Scientist: The binder, an antibody Fv, covers a helical face of a DUF3168 domain-containing protein and the loop and strands beside it.

Target: MADLQSALFSRLTTALSGSIGTRAYWSKVPQGAAMPYLRMQTVSDPRPEHLGGYDESRITRVQVDVFSRSYAEARAISESIISAVAQPATVAGVKFGRTKAEGPRDLGEDVEGVGYVHRLSLDLLAEHSLA

Starting design: VH: DVQLQESGPSLVKPSQTLSLTCSVTGDSVSSDVWSWIRKFPGNRLEYMGFVGLQGQTYYNPSLKSRISITRDTSKNQYYLDLNSVTTEDTATYYCANDTKYYWGQGTLVTVSA VL: DIVLTQSPATLSVTPGNSVSLSCRASQSISDNLHWYQQKSHESPRLLIKYATELESGIPSRFSGSGSGTDFTLSINSVETEDFGMYFCQQDGGPNQTFGGGTKLEIK

Predicted complex (target, then binder):
């Protein structure tokens, strides 16, 4: 099934498999998920009507949060994400254009039962179409 | 069972480049964050920087113009190059892991004419 | 840079007694503080990570407490093998720093 969520999951877990394995989660993270992991959330998905109607391509804003007990690890992963999405690619039936990244923002907090968890938050502006 | 082992020259002349190697066993250099730390005479420790997952680096601002940390994933090693050394760079140099907090045994590097 | 101030610089103790070593941060670092022991000519040995978590293989006579800016390493009933240098480290941001150390020595 070719859609943005599956394609971005595949793209990021392939690039970061050595650190996060397959621990990239859309929206809800399983309780007790091992760190490091990613959480991805769609922030906006507007449809540009000026391109001759709908859907030749569109830009979806996706927030990607990196969670780790180690700041250095979270920083390295966030920079790897930026690098991994910088160039156009076709992944899992989705053609990505140039993806702009904004951030990271440092949004870490204390988590009861765990301790302080570093959270580096990126917004990816993912231009995409079906391949 | 991660082990880190520093190697390189013990004596370097001023203005030259200090080059060290860290050999890693029990984990992959490509899958974690690996750093260099040095201990000066008098026991002051200084974090120098790291190399991470895709080869991304961070350098202590005090060293940024002189430091390079690189890696060779096929040999499971990472490296420190410190340019334009002075006698103030005399220290014991350690490689370390930034997520599990393991350290190598350290290697003393003396900078003298 | 976040300054870590360790006190005392030297602590003399008779084996069997308990001691506490202090590390203070110049600003809050939450629990991003780690304690090490280093004996002469050896690599630093991690004792406590994240202020309170005892590292696997470290004797239970070691414990850590604190959060924010004030941290303590406690050694209950010091043994002769415990003498040496103790350092704290913070890694709550990109610029990691270390304390100046406390030397634990036999009284």
């Amino acid at each position: 099934m070719a859609d943005l969520q599956s394609a971005l999951f595949s793209r990021l877990t392939t690039a970061l498999s050595g650190s996060i394995g397959t621990r990239a989660y859309w929206s809800k993270v399983p309780q007790g998920a091992a760190m490091p992991y990613l959480r991805m959330q769609t922030v906006s998905d507007p449809r540009p009507e000026h391109l001759g109607g709908y859907d030749e391509s569109r830009i979806t804003r996706v927030q990607v949060d990196v969670f780790s007990r180690s700041y250095a690890e979270a920083r390295a992963i966030s920079e790897s994400i930026i690098s991994a999405v910088a160039q156009p690619a076709t992944v899992a039936g989705v053609k990505f254009g140039r993806t702009k990244a904004e951030g990271p923002r440092d949004l870490g907090e204390d988590v009861e039962g765990v301790g302080y968890v570093h959270r580096l938050s990126l917004d990816l502006l993912a231009e995409h179409s079906l391949a | 069972d991660v082990q880190l082992q520093e190697s390189g020259p013990s004596l370097v002349k001023p203005s030259q480049t200090l080059s060290l190697t860290c050999s890693v066993t029990g984990d992959s250099v490509s899958s974690d964050v690996w750093s260099w730390i040095r201990k000066f005479p008098g026991n002051r420790l200084e974090y120098m920087g790291f190399v991470g997952l895709q080869g991304q680096t961070y350098y202590n601002p005090s060293l940024k113009s002189r430091i390079s940390i690189t890696r060779d994933t096929s040999k499971n090693q990472y490296y420190l190059d410190l340019n334009s050394v002075t006698t103030e760079d005399t220290a014991t140099y350690y490689c370390a892991n930034d997520t599990k907090y393991y350290w190598g045994q350290g290697t003393l590097v003396t900078v003298s004419a | 840079d976040i300054v870590l101030t360790q006190s005392p610089a030297t602590l003399s103790v008779t084996p069997g007694n308990s001691v506490s070593l202090s590390c203070r941060a110049s600003q809050s670092i939450s629990d991003n503080l780690h304690w090490y022991q280093q004996k002469s000519h050896e690599s630093p040995r991690l004792l406590i990570k994240y202020a309170t978590e005892l590292e696997s293989g470290i004797p239970s006579r070691f414990s850590g407490s604190g959060s924010g800016t004030d941290f303590t390493l406690s050694i209950n009933s010091v043994e002769t093998e415990d003498f040496g240098m103790y350092f704290c480290q913070q890694d709550g941001g990109p610029n990691q720093t270390f304390g100046g150390g406390t030397k634990l020595e036999i009284k």

Numbering runs sequentially along each chain. How should I read the outcomes?

Colleague: As predictions: every structure and binding verdict here is computed, not measured.

Scientist: Is light S30P + light P94K good or bad for predicted binding?

Colleague: Neither, so the starting design stays. Light P30 still meets target Y116. Light K94 keeps target Y71 but approaches the similarly positive target R75, while hydrogen bonds elsewhere are both gained and lost.

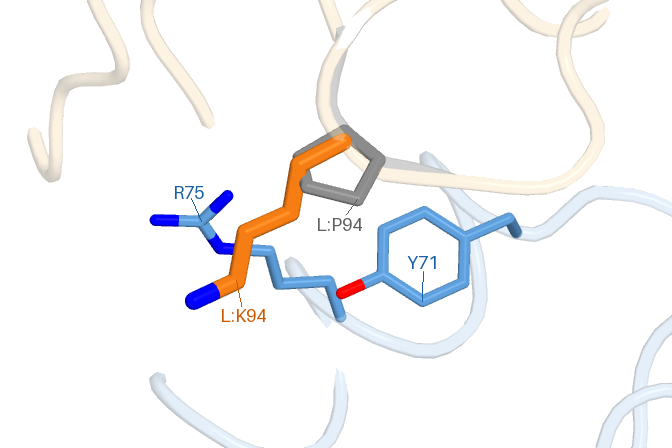
Light P94K near target Y71 and R75, with the old side chain gray, the new orange and target residues blue. Each close-up shows one of several predicted models, with close polar atoms joined by dashes; some don't hold up in repeat predictions, and the text doesn't count them.

Scientist: How does heavy Q56Y stack up against the start?

Colleague: Ahead in predicted binding, so it carries forward. The glutamine touches target E79 and hydrogen-bonds to S80. Tyrosine trades that bond for contact across target R75, A76 and E79, suggesting that a broad ring suits this helix. Heavy L53's backbone now bonds to target S80.

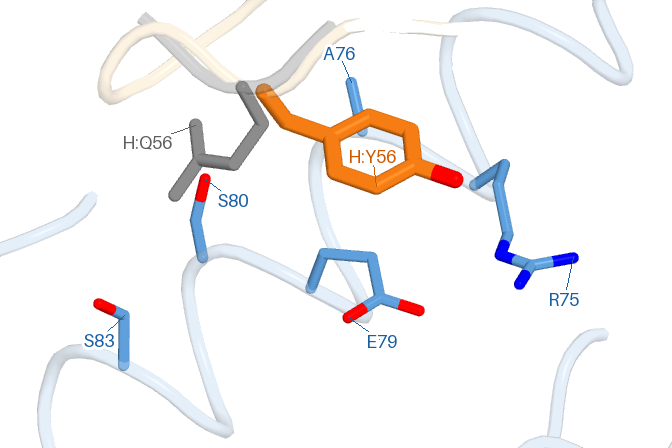
Heavy Q56Y near target R75, A76, E79, S80 and S83.

Scientist: How would you categorise heavy Q54S + light S30R?

Colleague: Affinity-enhancing in the model, and both swaps stay. The shorter heavy S54 hydrogen-bonds to target S80, whereas glutamine bonds to the backbone of target A15. Light R30 keeps the contact with target Y116. Either swap could be responsible.

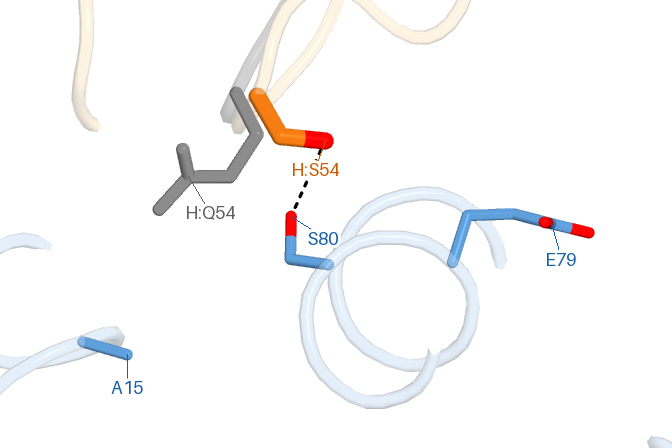
Heavy Q54S near target A15, E79 and S80.

Scientist: Does heavy D32E + heavy Y56F enhance affinity over the best design so far?

Colleague: No, predicted affinity is comparable, so neither is kept. Heavy E32 remains negative beside target E73. Phenylalanine still lies against target R75 and E79 but loses a hydrogen bond that tyrosine makes to R75 in the best design so far. The ring may matter more than its hydroxyl.

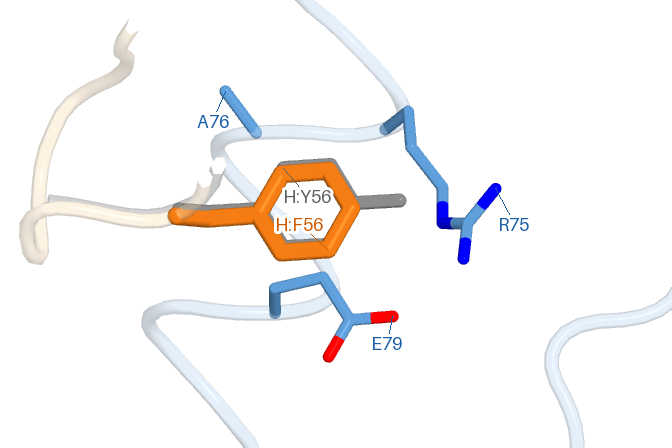
Heavy Y56F near target R75, A76 and E79.

Scientist: I need something at least as good. Does heavy D32K + light G92L clear that bar?

Colleague: Yes, it is predicted to surpass it, and both carry forward. Heavy K32 removes a negative charge near target E73 and only grazes G18. Light L92 rests against target Y116, where glycine offers no side chain. Light R30 also gains a salt bridge to target D110. Less repulsion and more packing are plausible causes, but the swaps' effects can't be separated.

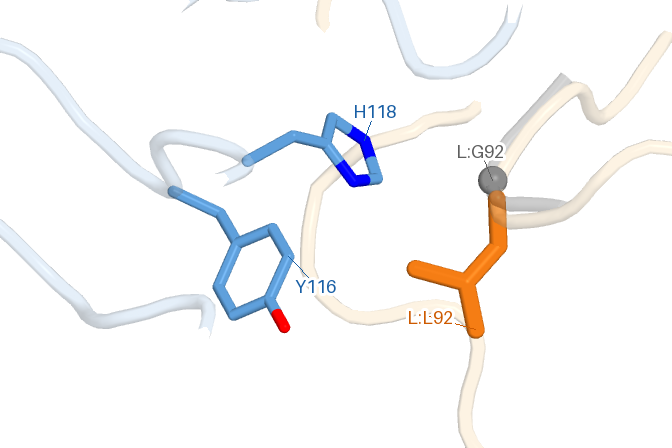
Light G92L near target Y116 and H118.

Scientist: Briefly, how does heavy L53Y + light D91E change binding?

Colleague: It erodes predicted binding, and both are dropped. Heavy Y53 keeps leucine's contacts with target A76 and I77 and reaches S19 and E73. Light E91, like the aspartate, only brushes the target. Larger side chains may fit poorly, though the contacts don't show why.

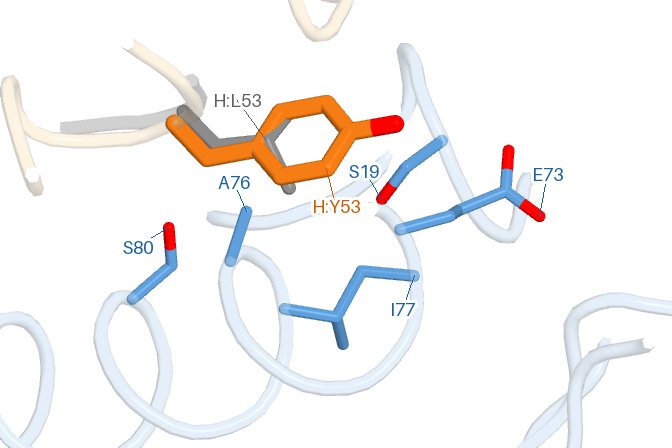
Heavy L53Y near target S19, E73, A76, I77 and S80.

Scientist: Good or bad: heavy D98H + light G93Y?

Colleague: Bad for predicted binding, so neither stays. Heavy H98 preserves the hydrogen bond to target S70 and adds contact with E73. Light Y93 finds no lasting contact, whereas glycine skims target Y71. Perhaps that loop needs glycine's flexibility, but either swap could be the cause.

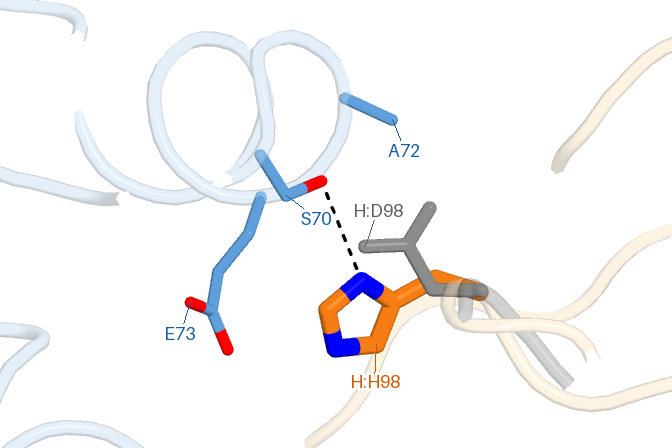
Heavy D98H near target S70, A72 and E73.

Scientist: Where does heavy S31H + light R30W stand against the best design so far?

Colleague: Roughly level in the predictions, so it isn't adopted. Heavy H31 touches target G18, as serine does. Light W30 lies against target D110 and Y116 without arginine's salt bridge, so the ring's surface may compensate for the lost charge.

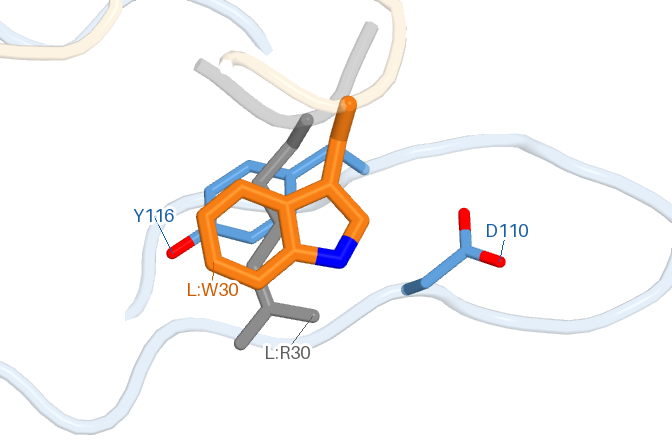
Light R30W near target D110 and Y116.

Scientist: Which category fits heavy F50H + light E53K?

Colleague: Affinity-neutral as modelled, and neither is kept. Heavy H50 loosens the contact with target A72. Light K53 replaces a salt bridge to target R69 with a like-charge pairing, but hydrogen-bonds to the backbone of target V114. That salt bridge seems dispensable.

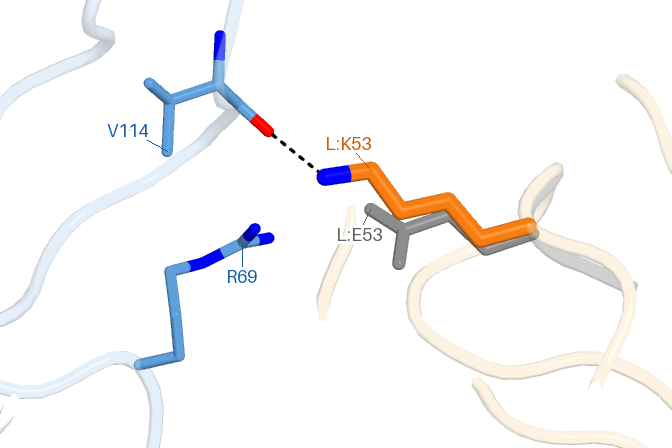
Light E53K near target R69 and V114.

Scientist: Does heavy V33L show enhanced affinity?

Colleague: No, predicted affinity is diminished, so valine stays. Leucine reaches beyond target A72 to E73 and A76. Heavy S54 regains a hydrogen bond to target S80, while heavy Y56 loses its bond to R75. The longer side chain may crowd the helix.

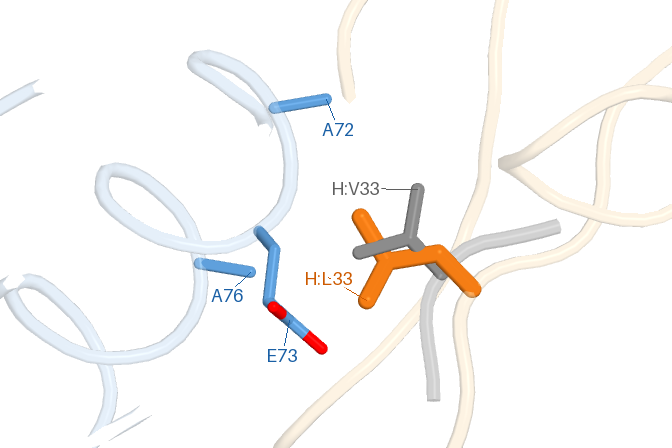
Heavy V33L near target A72, E73 and A76.

Scientist: Does heavy G52D + light D91S at least match the best design so far?

Colleague: No, it falls far short in predicted binding and is discarded. Beforehand, heavy G52 skims target A76, and light D91 skims target Y71 and H118. Afterwards the binder can't be placed reliably, so the new contacts are unknown. Aspartate may not fit in glycine's space, or light D91 may support its loop.

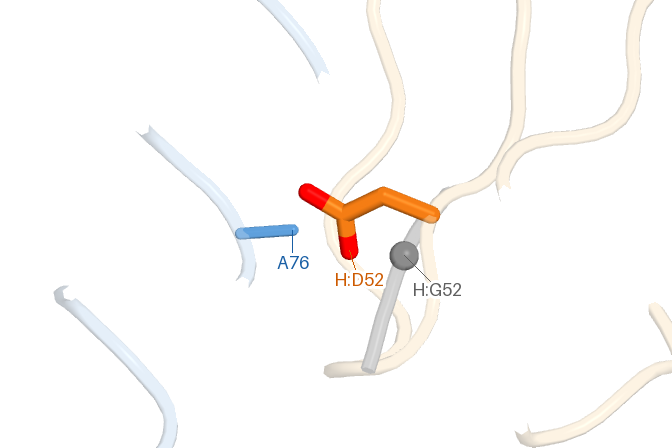
Heavy G52D near target A76.

Scientist: What does light E53R do to binding?

Colleague: It leaves predicted binding about as is, so glutamate stays. The salt bridge to target R69 again gives way to neighbouring positive charges. With no other swap involved, this is clearer evidence that the bridge contributes little, perhaps because water screens it.

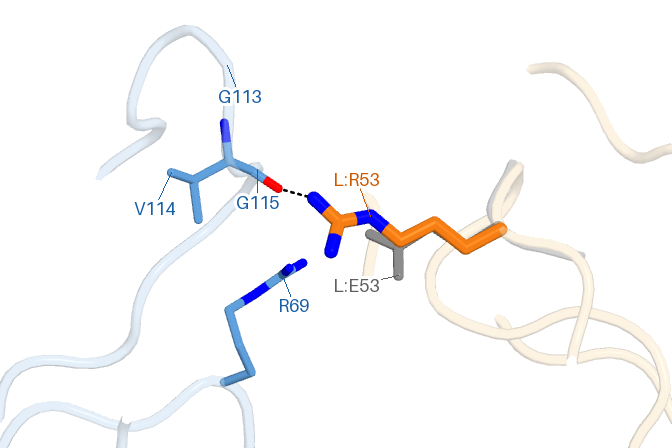
Light E53R near target R69, G113, V114 and G115.

Scientist: Is heavy F50H + light Y50W good or bad?

Colleague: Neither, by prediction, and the pair is set aside. Histidine again draws back from target A72. Light W50, like tyrosine, lies against target R69 and hydrogen-bonds to its backbone, so either ring appears to serve.

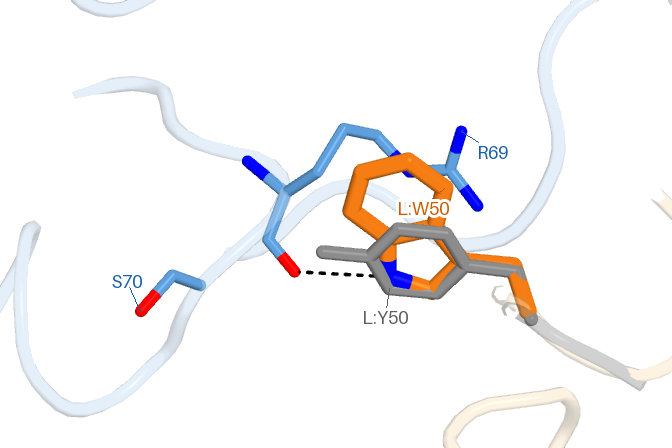
Light Y50W near target R69 and S70.

Scientist: How does heavy S31R + heavy L53M compare?

Colleague: Roughly level in modelled binding, so nothing changes. Heavy R31 still touches target G18. Heavy M53 retains target A76 and I77, and its backbone bonds to S80. Flexible methionine seems a fair substitute for leucine on this hydrophobic patch.

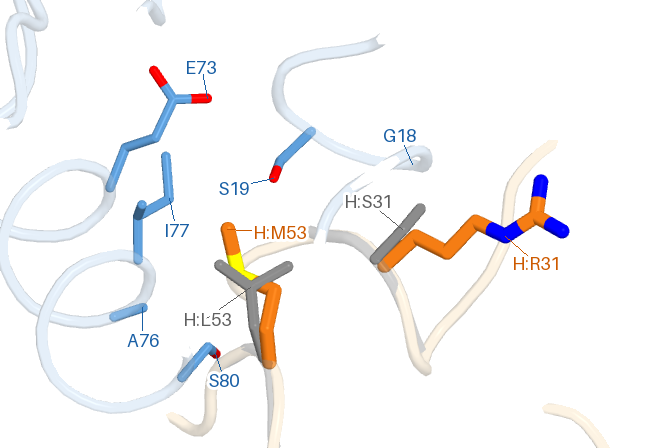
Heavy L53M + heavy S31R near target G18, S19, E73, A76, I77 and S80.

Scientist: And how would you classify light Y50M + light L92I?

Colleague: Affinity-reducing in the model, so both are rejected. Light I92 still contacts target Y116. Light M50 touches target R69 but loses the backbone hydrogen bond, and light D31 loses its salt bridge to R69. A weaker hold on that arginine is a plausible cause, though isoleucine may contribute.

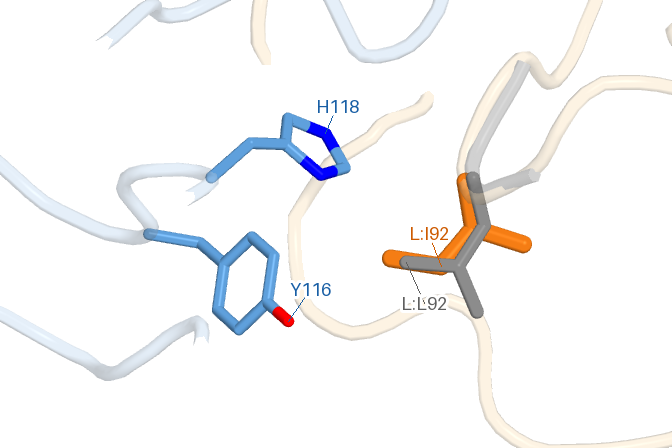
Light L92I near target Y116 and H118.

Scientist: Which design is best overall?

Colleague: The one with heavy D32K + heavy Q54S + heavy Q56Y + light S30R + light G92L. It is predicted to bind far better than the start, with a confidently modelled interface.

Final design: VH: DVQLQESGPSLVKPSQTLSLTCSVTGDSVSSKVWSWIRKFPGNRLEYMGFVGLSGYTYYNPSLKSRISITRDTSKNQYYLDLNSVTTEDTATYYCANDTKYYWGQGTLVTVSA VL: DIVLTQSPATLSVTPGNSVSLSCRASQSIRDNLHWYQQKSHESPRLLIKYATELESGIPSRFSGSGSGTDFTLSINSVETEDFGMYFCQQDLGPNQTFGGGTKLEIK

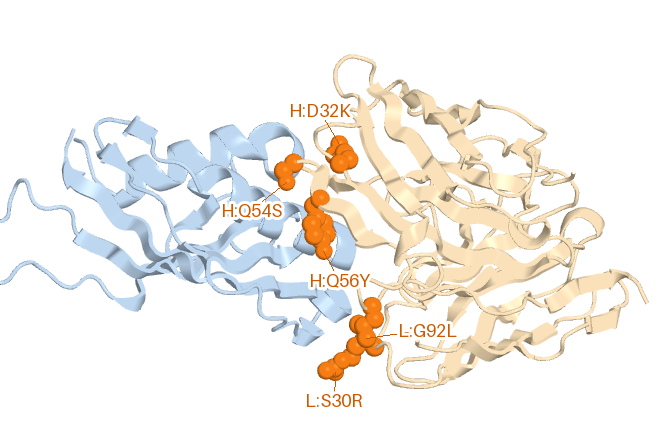
The final complex, with the target pale blue, the binder pale orange and side chains differing from the start as orange spheres.

Scientist: So what does this target want from a binder?

Colleague: Along the helix, the predictions favor an aromatic ring at heavy 56 over target R75 and E79, leucine or methionine at heavy 53 against target A76 and I77, and compact valine at heavy 33 on target A72. Serine at heavy 54 and lysine at heavy 32 belong to successful pairs.

On the loop and strands, they favor a hydrogen-bonding ring at light 50 and aspartate at light 31 around target R69, with leucine at light 92 and arginine or tryptophan at light 30 against target Y116.

Avoid leucine at heavy 33. Be wary of tyrosine at heavy 53, or of replacing heavy G52, light D91 or light G93, though those warnings come from paired swaps. Here, touching more of the target doesn't reliably improve predicted binding.